User: The target is bifunctional protein HldE from Pseudomonadota.

Target sequence: MQNLNLPDFSGRVLVVGDVMLDRYWKGPCSRISPEAPVPVVRVSDVEDRAGGAANVAINIATLGAPCNLCGIVGVDEVATKLSDIVEQAKVTCHFVSDSSLHTITKLRVLSQSAAFAC

Starting binder: EKIKPPIFVRDKGDGFVTLIFILEGNELTSASVNTDDDEDFKRFERKLKAFEDKLGLDVEVDPKNKTIRIKKAKLKLQ

In silico complex, binder last:
């Protein structure tokens, strides 16, 4: 998100956009023999964070502005988890559900020594 | 009477879109968003039109100019 000379956030804010869940699979990474060149992360912890417009809305609310978030989600567990995360951050959630799609989930794999994309 | 653009529009290389509007209470002043990109226009349109009834947005779509105008409206917010 660019840091622009934005107006005072003491007013109410409406955020409309693509919302997603950023899911972090974390754990130590073991080096495998040269005969198996693909590294393996032993997942020991899972962390979910709001992504996209949901993250923007949370940041605005953290700065103290009353914030409403609008996004389109699926009918799935990710949508529920994302709504919970957003509401816990004091953002008012106005999701529209569309059963023909899945809520965007971005999986991120992190190791204690290095991060590997899935 | 004057049209104000969204205060901040975020467009990522992966096509994800975020629009930020500053409200006066529950009232949105007139605003517009436009783009050169057909896919961005479709994403803006879908996002904004989906909330017309739920939030009381008054959205006017101009495909010729790839512009979406949001007329002044009192939104259905808590």
């Amino acid at each position: 998100m660019q840091n622009l000379n934005l107006p005072d956030f003491s007013g109410r804010v409406l955020v409309v956009g693509d919302v997603m869940l950023d899911r972090y699979w974390k754990g130590p990474c073991s080096r495998i023999s040269p005969e198996a060149p693909v590294p393996v992360v032993r997942v020991s912890d899972v962390e979910d964070r709001a992504g996209g417009a949901a993250n923007v809305a949370i940041n605005i609310a953290t700065l103290g502005a009353p914030c409403n978030l609008c996004g389109i989600v699926g009918v799935d567990e990710v949508a529920t988890k994302l709504s919970d995360i957003v509401e816990q951050a004091k953002v008012t959630c106005h999701f529209v559900s569309d059963s023909s799609l899945h809520t965007i989930t971005k999986l991120r794999v992190l190791s204690q020594s290095a991060a590997f994309a899935c | 009477e004057k049209i104000k653009p969204p205060i901040f529009v975020r467009d990522k290389g992966d096509g994800f879109v975020t629009l930020i509007f500053i409200l006066e209470g529950n009232e949105l002043t007139s605003a517009s968003v436009n783009t050169d990109d057909d896919e961005d226009f479709k994403r803006f349109e879908r996002k904004l039109k989906a909330f017309e009834d739920k939030l009381g947005l008054d959205v006017e779509v101009d495909p010729k100019n790839k512009t979406i105008r949001i007329k002044k409206a009192k939104l259905k917010l808590q």

Model: All structures here, and all verdicts on whether a swap helps, harms or preserves binding, are computed rather than measured.

User: What does I22L+K47I+Q78D do to the binder?

Model: Binder Ile22 rests on target Val13, Lys47 meets target Gly17 and forms a salt bridge with Asp18, and Gln78 hydrogen-bonds through its backbone to target Arg12. The mutant ranks better and becomes the baseline. Binder Ile47 stays against target Gly17, Leu22 only grazes the target, and Asp78 has no lasting partner. Binder Arg46 gains a salt bridge to target Asp98, and Leu77 reaches target Arg12. Isoleucine may suit the largely nonpolar patch around target Gly17, but no single swap can be credited.

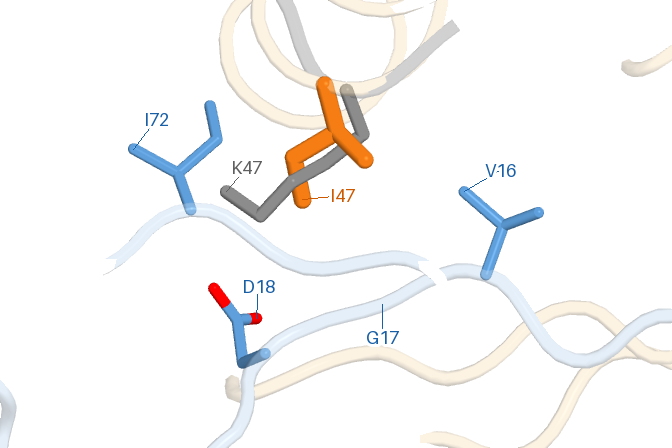
K47I is shown with the old side chain gray, the new one orange, and target Val16, Gly17, Asp18 and Ile72 blue. These views use one predicted model apiece and draw its polar contacts as dashes; some don't hold up in repeat predictions, and the text doesn't count them.

User: How about G25W+I47Y+L77Q?

Model: Binder Gly25 skims target Arg12, Ile47 contacts target Gly17, and Leu77 lies against target Arg12 and Asn68. This is a large predicted loss. The binder cannot be placed reliably, so there are no new contacts to interpret. Crowding by the added rings is only a guess.

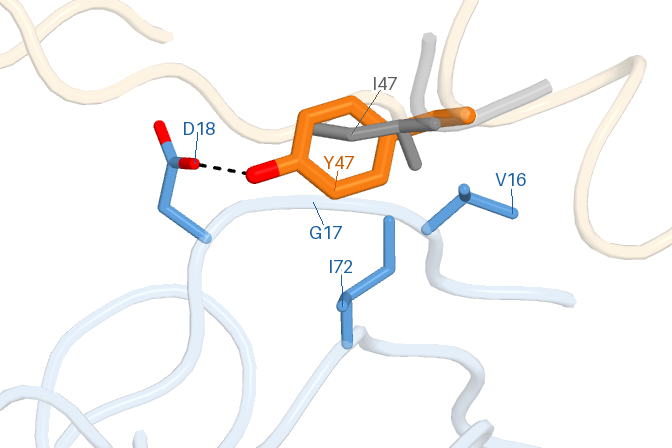
I47Y is shown with target Val16, Gly17, Asp18 and Ile72.

User: And L23D?

Model: Leu23, on the binder's second strand, pairs its backbone with target Arg12 and leans on Arg12 and Leu14. The mutant is far less likely to bind, by the model. Asp23 keeps the backbone bond but loses target Leu14, suggesting that this spot needs a hydrophobic side chain, even with an arginine nearby.

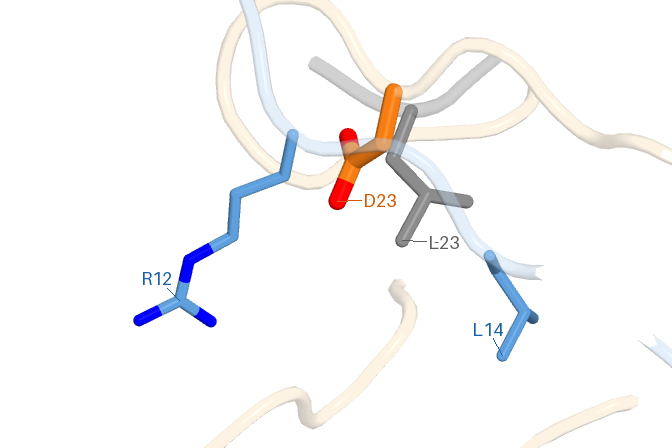
L23D appears beside target Arg12 and Leu14.

User: What happens with R46I?

Model: Arg46, on the binder's helix, touches target Ile72 and pairs with Asp98. The swap is predicted to be tolerated, and the baseline stands. Ile46 only brushes target Ile72 and cannot form the salt bridge, which therefore seems dispensable.

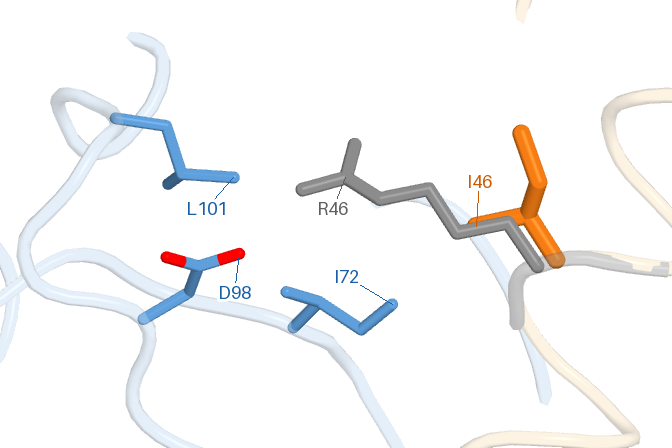
R46I is drawn with target Ile72, Asp98 and Leu101.

User: What about L19I+F51Y+L77N?

Model: Binder Leu19 pairs backbones with target Val16, helix residue Phe51 nestles among target Cys70, Gly71, His94 and Val96, and Leu77 meets target Arg12 and Asn68. The mutant ranks far worse. Ile19 keeps the pairing, and Tyr51 adds hydrogen bonds to the target backbone at Gly71, His94 and Val96. However, Asn77 nearly disengages, and binder Lys54 and Leu55 lose target His94. The new bonds may not repay burying a hydroxyl, though either other swap could be responsible.

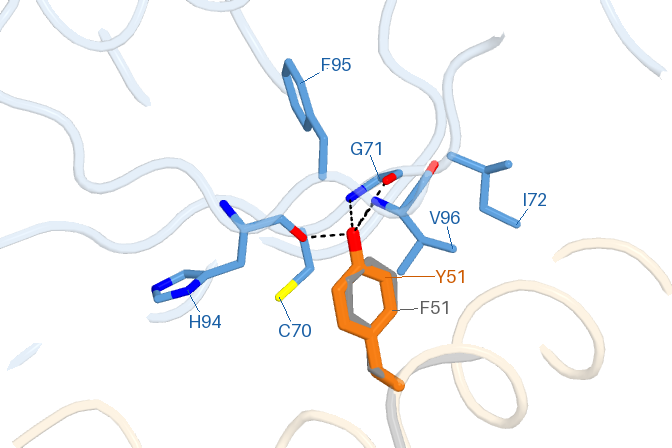
F51Y is shown among target Cys70, Gly71, His94 and Val96.

User: And F51W?

Model: Binder Phe51 occupies that same pocket, between target Cys70 and Val96. The mutant underperforms in silico. Trp51 reaches target Val16 and Ile72 but leaves His94, while binder Arg43 and Arg46 lose their salt bridges. The larger ring probably nudges the helix out of position.

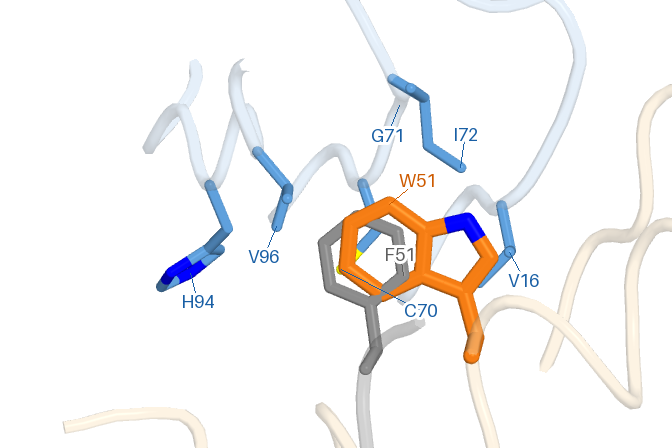
F51W appears with target Val16, Cys70, Ile72, His94 and Val96.

User: What does L77R do?

Model: Leu77, in the binder's tail, lies against target Arg12 and Asn68. The swap is predicted to be severely damaging. Arg77 finds no stable partner. Lost nonpolar contact, perhaps with repulsion from target Arg12, is a plausible cause.

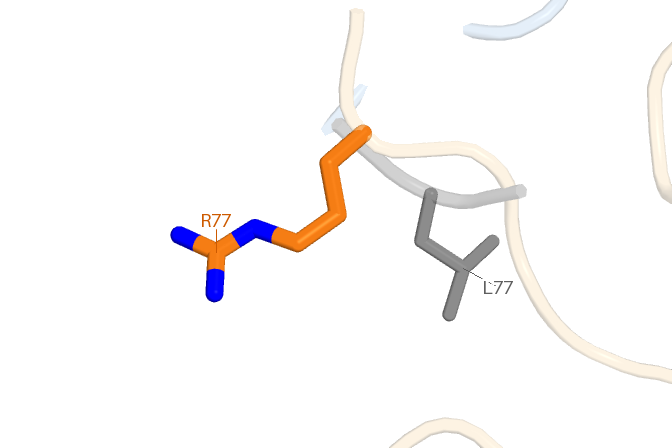
L77R is shown with the old binder overlaid on the new pose and no target residue close enough to draw.

User: How does L22P+G25R+L77M fare?

Model: Binder Leu22 grazes target Arg12 and Val13, Gly25 skims target Arg12, and Leu77 contacts target Arg12 and Asn68. It ranks worse. Met77 retains only target Asn68, Pro22 just brushes target Arg12, and Arg25 holds nothing. Proline may distort the binder's strand, but its effect is not isolated.

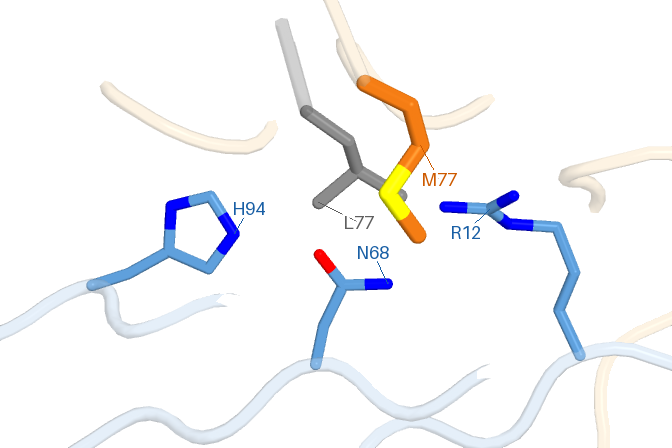
L77M is drawn with target Arg12, Asn68 and His94.

User: And I20L+R43K+F51W?

Model: Binder Ile20 rests on target helix residues Val56 and Ile60, Arg43 forms a salt bridge with target Asp18, and Phe51 fills its pocket. The result is a predicted loss. Leu20 keeps its partners, Lys43 drops the bridge, and Trp51 again trades target His94 for Val16 and Ile72. Since F51W underperforms alone, it could account for this.

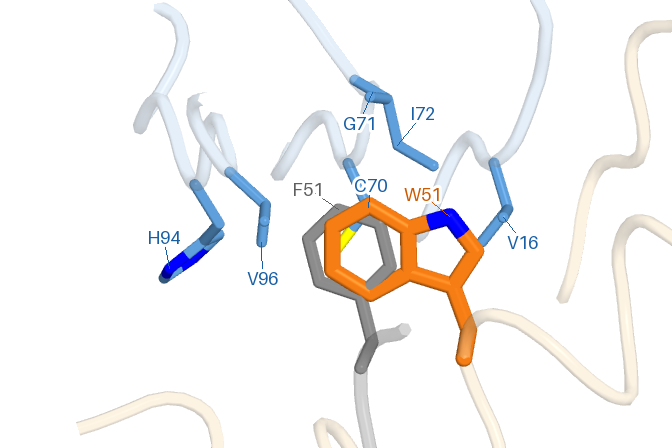
F51W is shown among target Val16, Cys70, Ile72, His94 and Val96.

User: What about A50M+F51D+L55K?

Model: Binder Ala50 touches target Ile72, Phe51 sits in the pocket, and Leu55 covers target Cys70 and His94. In silico, this mutant underperforms badly. Met50 extends to target Val96 and Asp98, but Asp51 and Lys55 contact only target Val96. Replacing hydrophobic side chains with charges probably undoes the packing around the pocket.

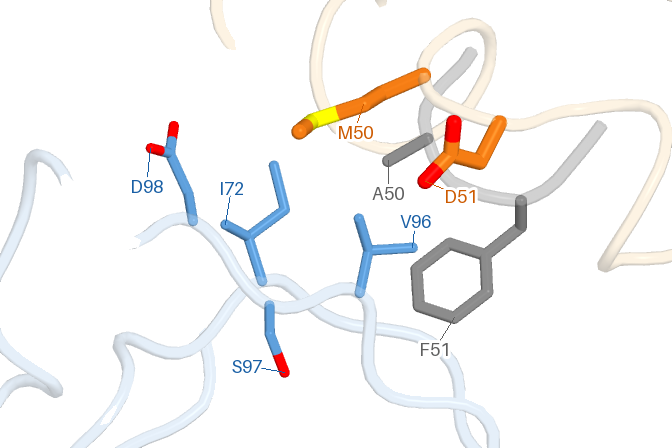
F51D and A50M appear with target Ile72, Val96, Ser97 and Asp98, the old binder overlaid on the new pose.

User: What comes of F21H+L23M+L77I?

Model: Binder Phe21 covers target Leu14 and Val16, Leu23 meets target Arg12 and Leu14, and Leu77 touches target Arg12 and Asn68. By the model, the mutant is less likely to bind. The backbone pairing survives and Met23 preserves leucine's contacts, but His21 loses the side-chain packing and Ile77 shifts to target His94. Histidine may be too polar for its patch, although the tail swap could also contribute.

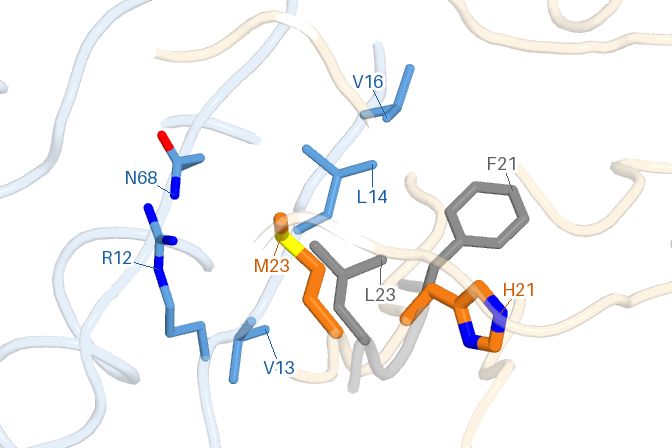
L23M and F21H are shown with target Arg12, Leu14, Val16 and Asn68.

User: And D14N+A50L+L77R?

Model: Binder loop residue Asp14 forms a salt bridge with target Lys106, Ala50 touches target Ile72, and Leu77 meets target Arg12 and Asn68. The predicted loss is large. Asn14 gives up the bridge, Leu50 adds target Val96, and Arg77 again lacks a partner. L77R alone does similar harm, so the other swaps cannot be judged.

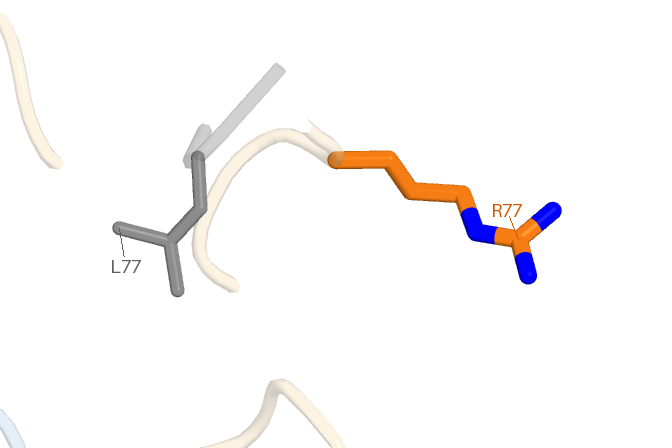
L77R appears with the old binder superposed on the new pose and no target residue within drawing range.

User: How about L22A+I47V+F51L?

Model: Binder Leu22 grazes target Arg12 and Val13, Ile47 rests on target Gly17, and Phe51 fills the pocket. This mutant ranks worse. Ala22 touches target Pro7, Val47 makes only glancing contacts, and Leu51 gains target Val16 but loses Gly71 and His94. The smaller side chains may fill the space under the binder's helix less well.

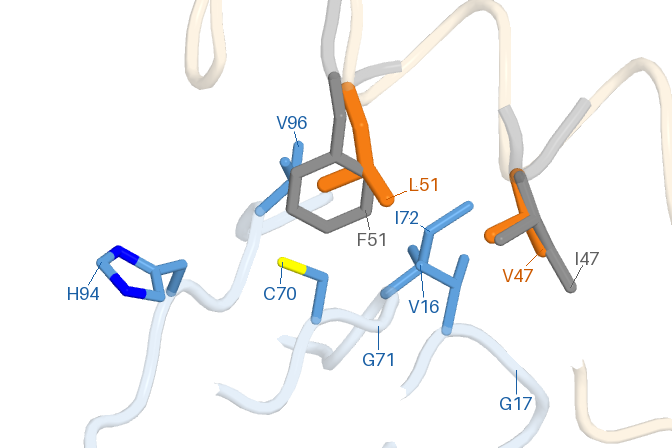
F51L and I47V are drawn with target Val16, Gly17, Cys70, His94 and Val96.

User: What does V17I do?

Model: Val17, on the binder's second strand, hydrogen-bonds through its backbone to target Asp18. The swap is predicted to be advantageous and joins the baseline. Ile17 makes the same bonds, binder Leu77 moves from target Arg12 to His94, and binder Arg46 loses its salt bridge. These contacts do not explain the gain, though the extra carbon might improve packing within the binder.

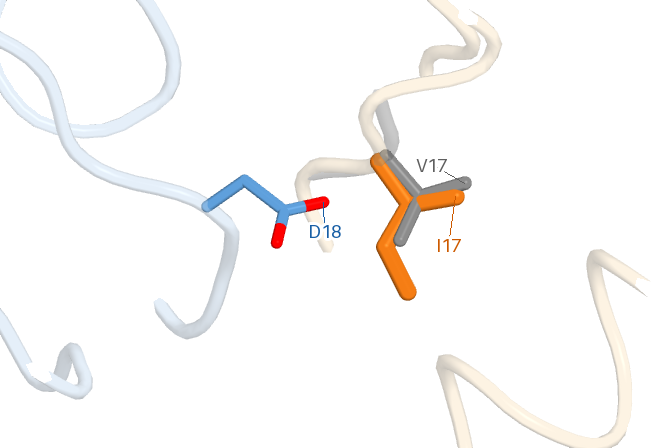
V17I is shown beside target Asp18.

User: And L19H?

Model: Binder Leu19, along the same strand, pairs backbones with target Val16. The mutant ranks far worse than the new baseline. His19 keeps that pairing, so the contacts offer no explanation. Leucine's shape may support the binder's core, which would also fit the loss with the earlier mutant containing L19I.

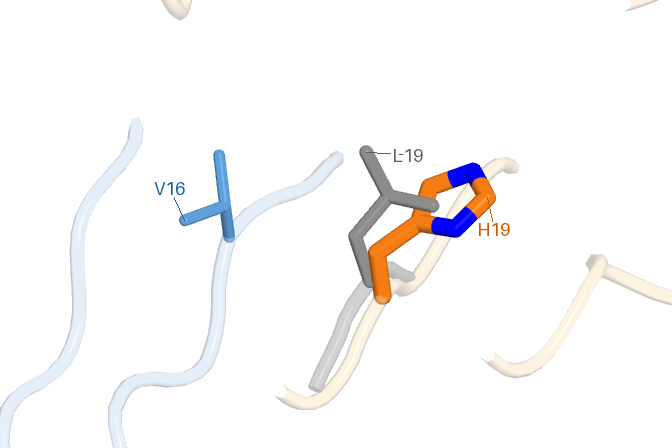
L19H appears next to target Val16.

User: What about D78N?

Model: Asp78, at the binder's C terminus, has no lasting target contact. The mutant ranks about the same and is not carried forward. Asn78 merely skims target Arg12, so the charge here seems unimportant.

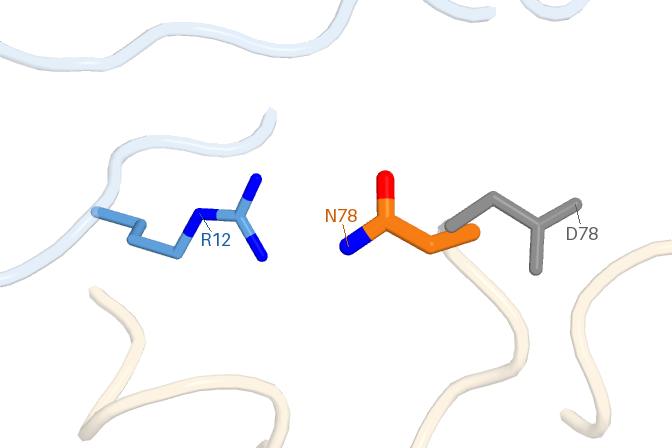
D78N is drawn with target Arg12.

User: How does D14S+T18A+L48H fare?

Model: Binder Asp14 pairs with target Lys106, Thr18 rests on target Ala53 and Val56, and Leu48 brushes target Val16. Together, the swaps are predicted to be highly damaging. Ser14 loses the salt bridge, Ala18 keeps only target Ala53, and His48 has no partner. Binder Ile47 and Phe51 also lose contacts, hinting that histidine disturbs the helix, but the swaps cannot be separated.

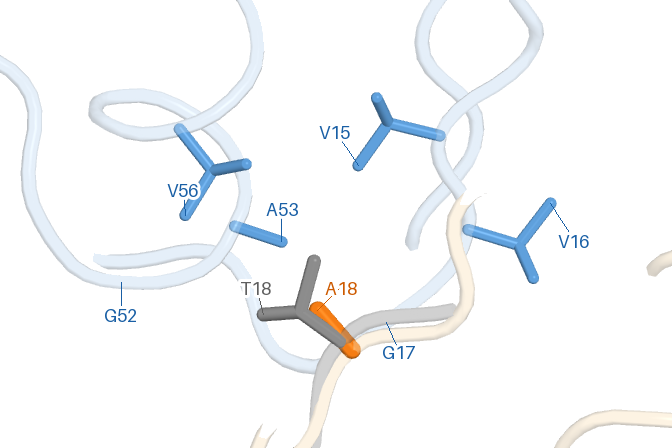
T18A is shown with target Val15, Gly52, Ala53 and Val56.

User: And F16S?

Model: Binder strand residue Phe16 spreads across target Asp18, Met20, Ile104 and Lys106. The swap is predicted to be tolerated, leaving the baseline unchanged. Ser16 touches only target Asp18, while binder Asp14 picks up target Met20. Despite its broad contact, the ring apparently contributes little.

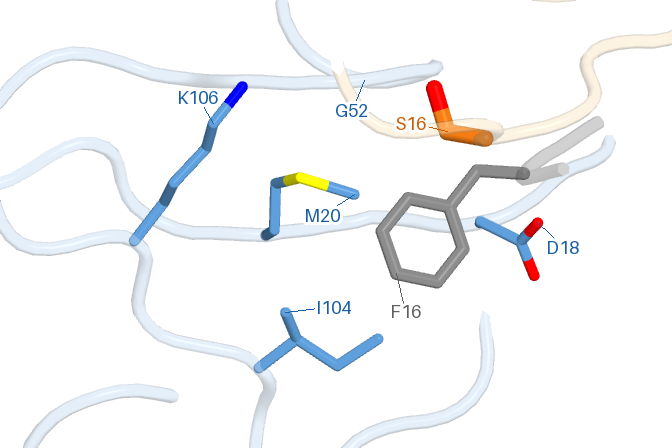
F16S appears with target Asp18, Met20, Ile104 and Lys106.

User: What happens with G13E?

Model: Gly13, in a binder loop, makes no persistent target contact. There is no clear predicted gain or loss, so the baseline stays. Glu13 also remains free, probably facing solvent.

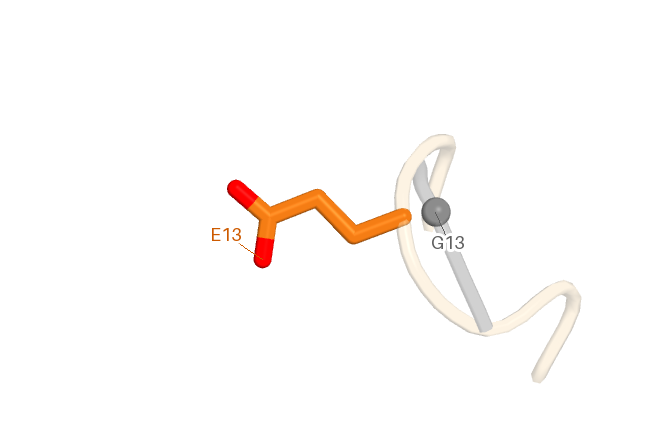
G13E is shown with no target residue near enough to draw.

User: Which design is best overall?

Model: The binder carrying V17I+I22L+K47I+Q78D far outperforms the start in silico, and its interface is predicted with confidence.

Final binder: EKIKPPIFVRDKGDGFITLIFLLEGNELTSASVNTDDDEDFKRFERILKAFEDKLGLDVEVDPKNKTIRIKKAKLKLD

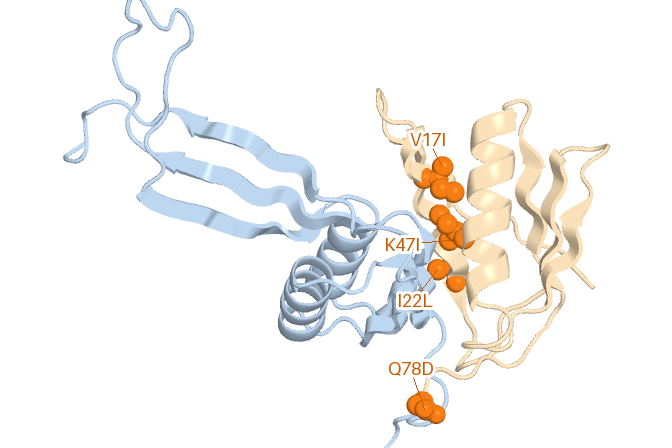
The whole final complex shows the target in pale blue, the binder in pale orange, and side chains that differ from the start as orange spheres.

User: What does this target want from a binder?

Model: The predictions favor a strand whose backbone, at binder positions 17, 19, 21 and 23, pairs with target Asp18, Val16, Leu14 and Arg12. That pairing survives in several losing mutants, so side chains appear to matter too: isoleucine at 17, leucine at 19, and hydrophobic residues at 23 and probably 21 to cover target Leu14. Binder Thr18 and Ile20 meet the target helix, though neither is tested alone.

On the binder's helix, they favor phenylalanine at 51 against target Cys70, Gly71 and Val96, flanked by nonpolar residues such as binder Ile47 and, in the following loop, Leu55. In the tail, they favor Leu77 beside target Asn68. Binder positions 13, 16, 46 and 78 each accept the swap tried, so a visible contact or salt bridge is not necessarily an important one.

The predictions argue against charge at binder positions 23 and 77, histidine at 19 and tryptophan at 51. Less certainly, because the evidence comes from combined swaps, they also argue against making position 51 smaller or more polar.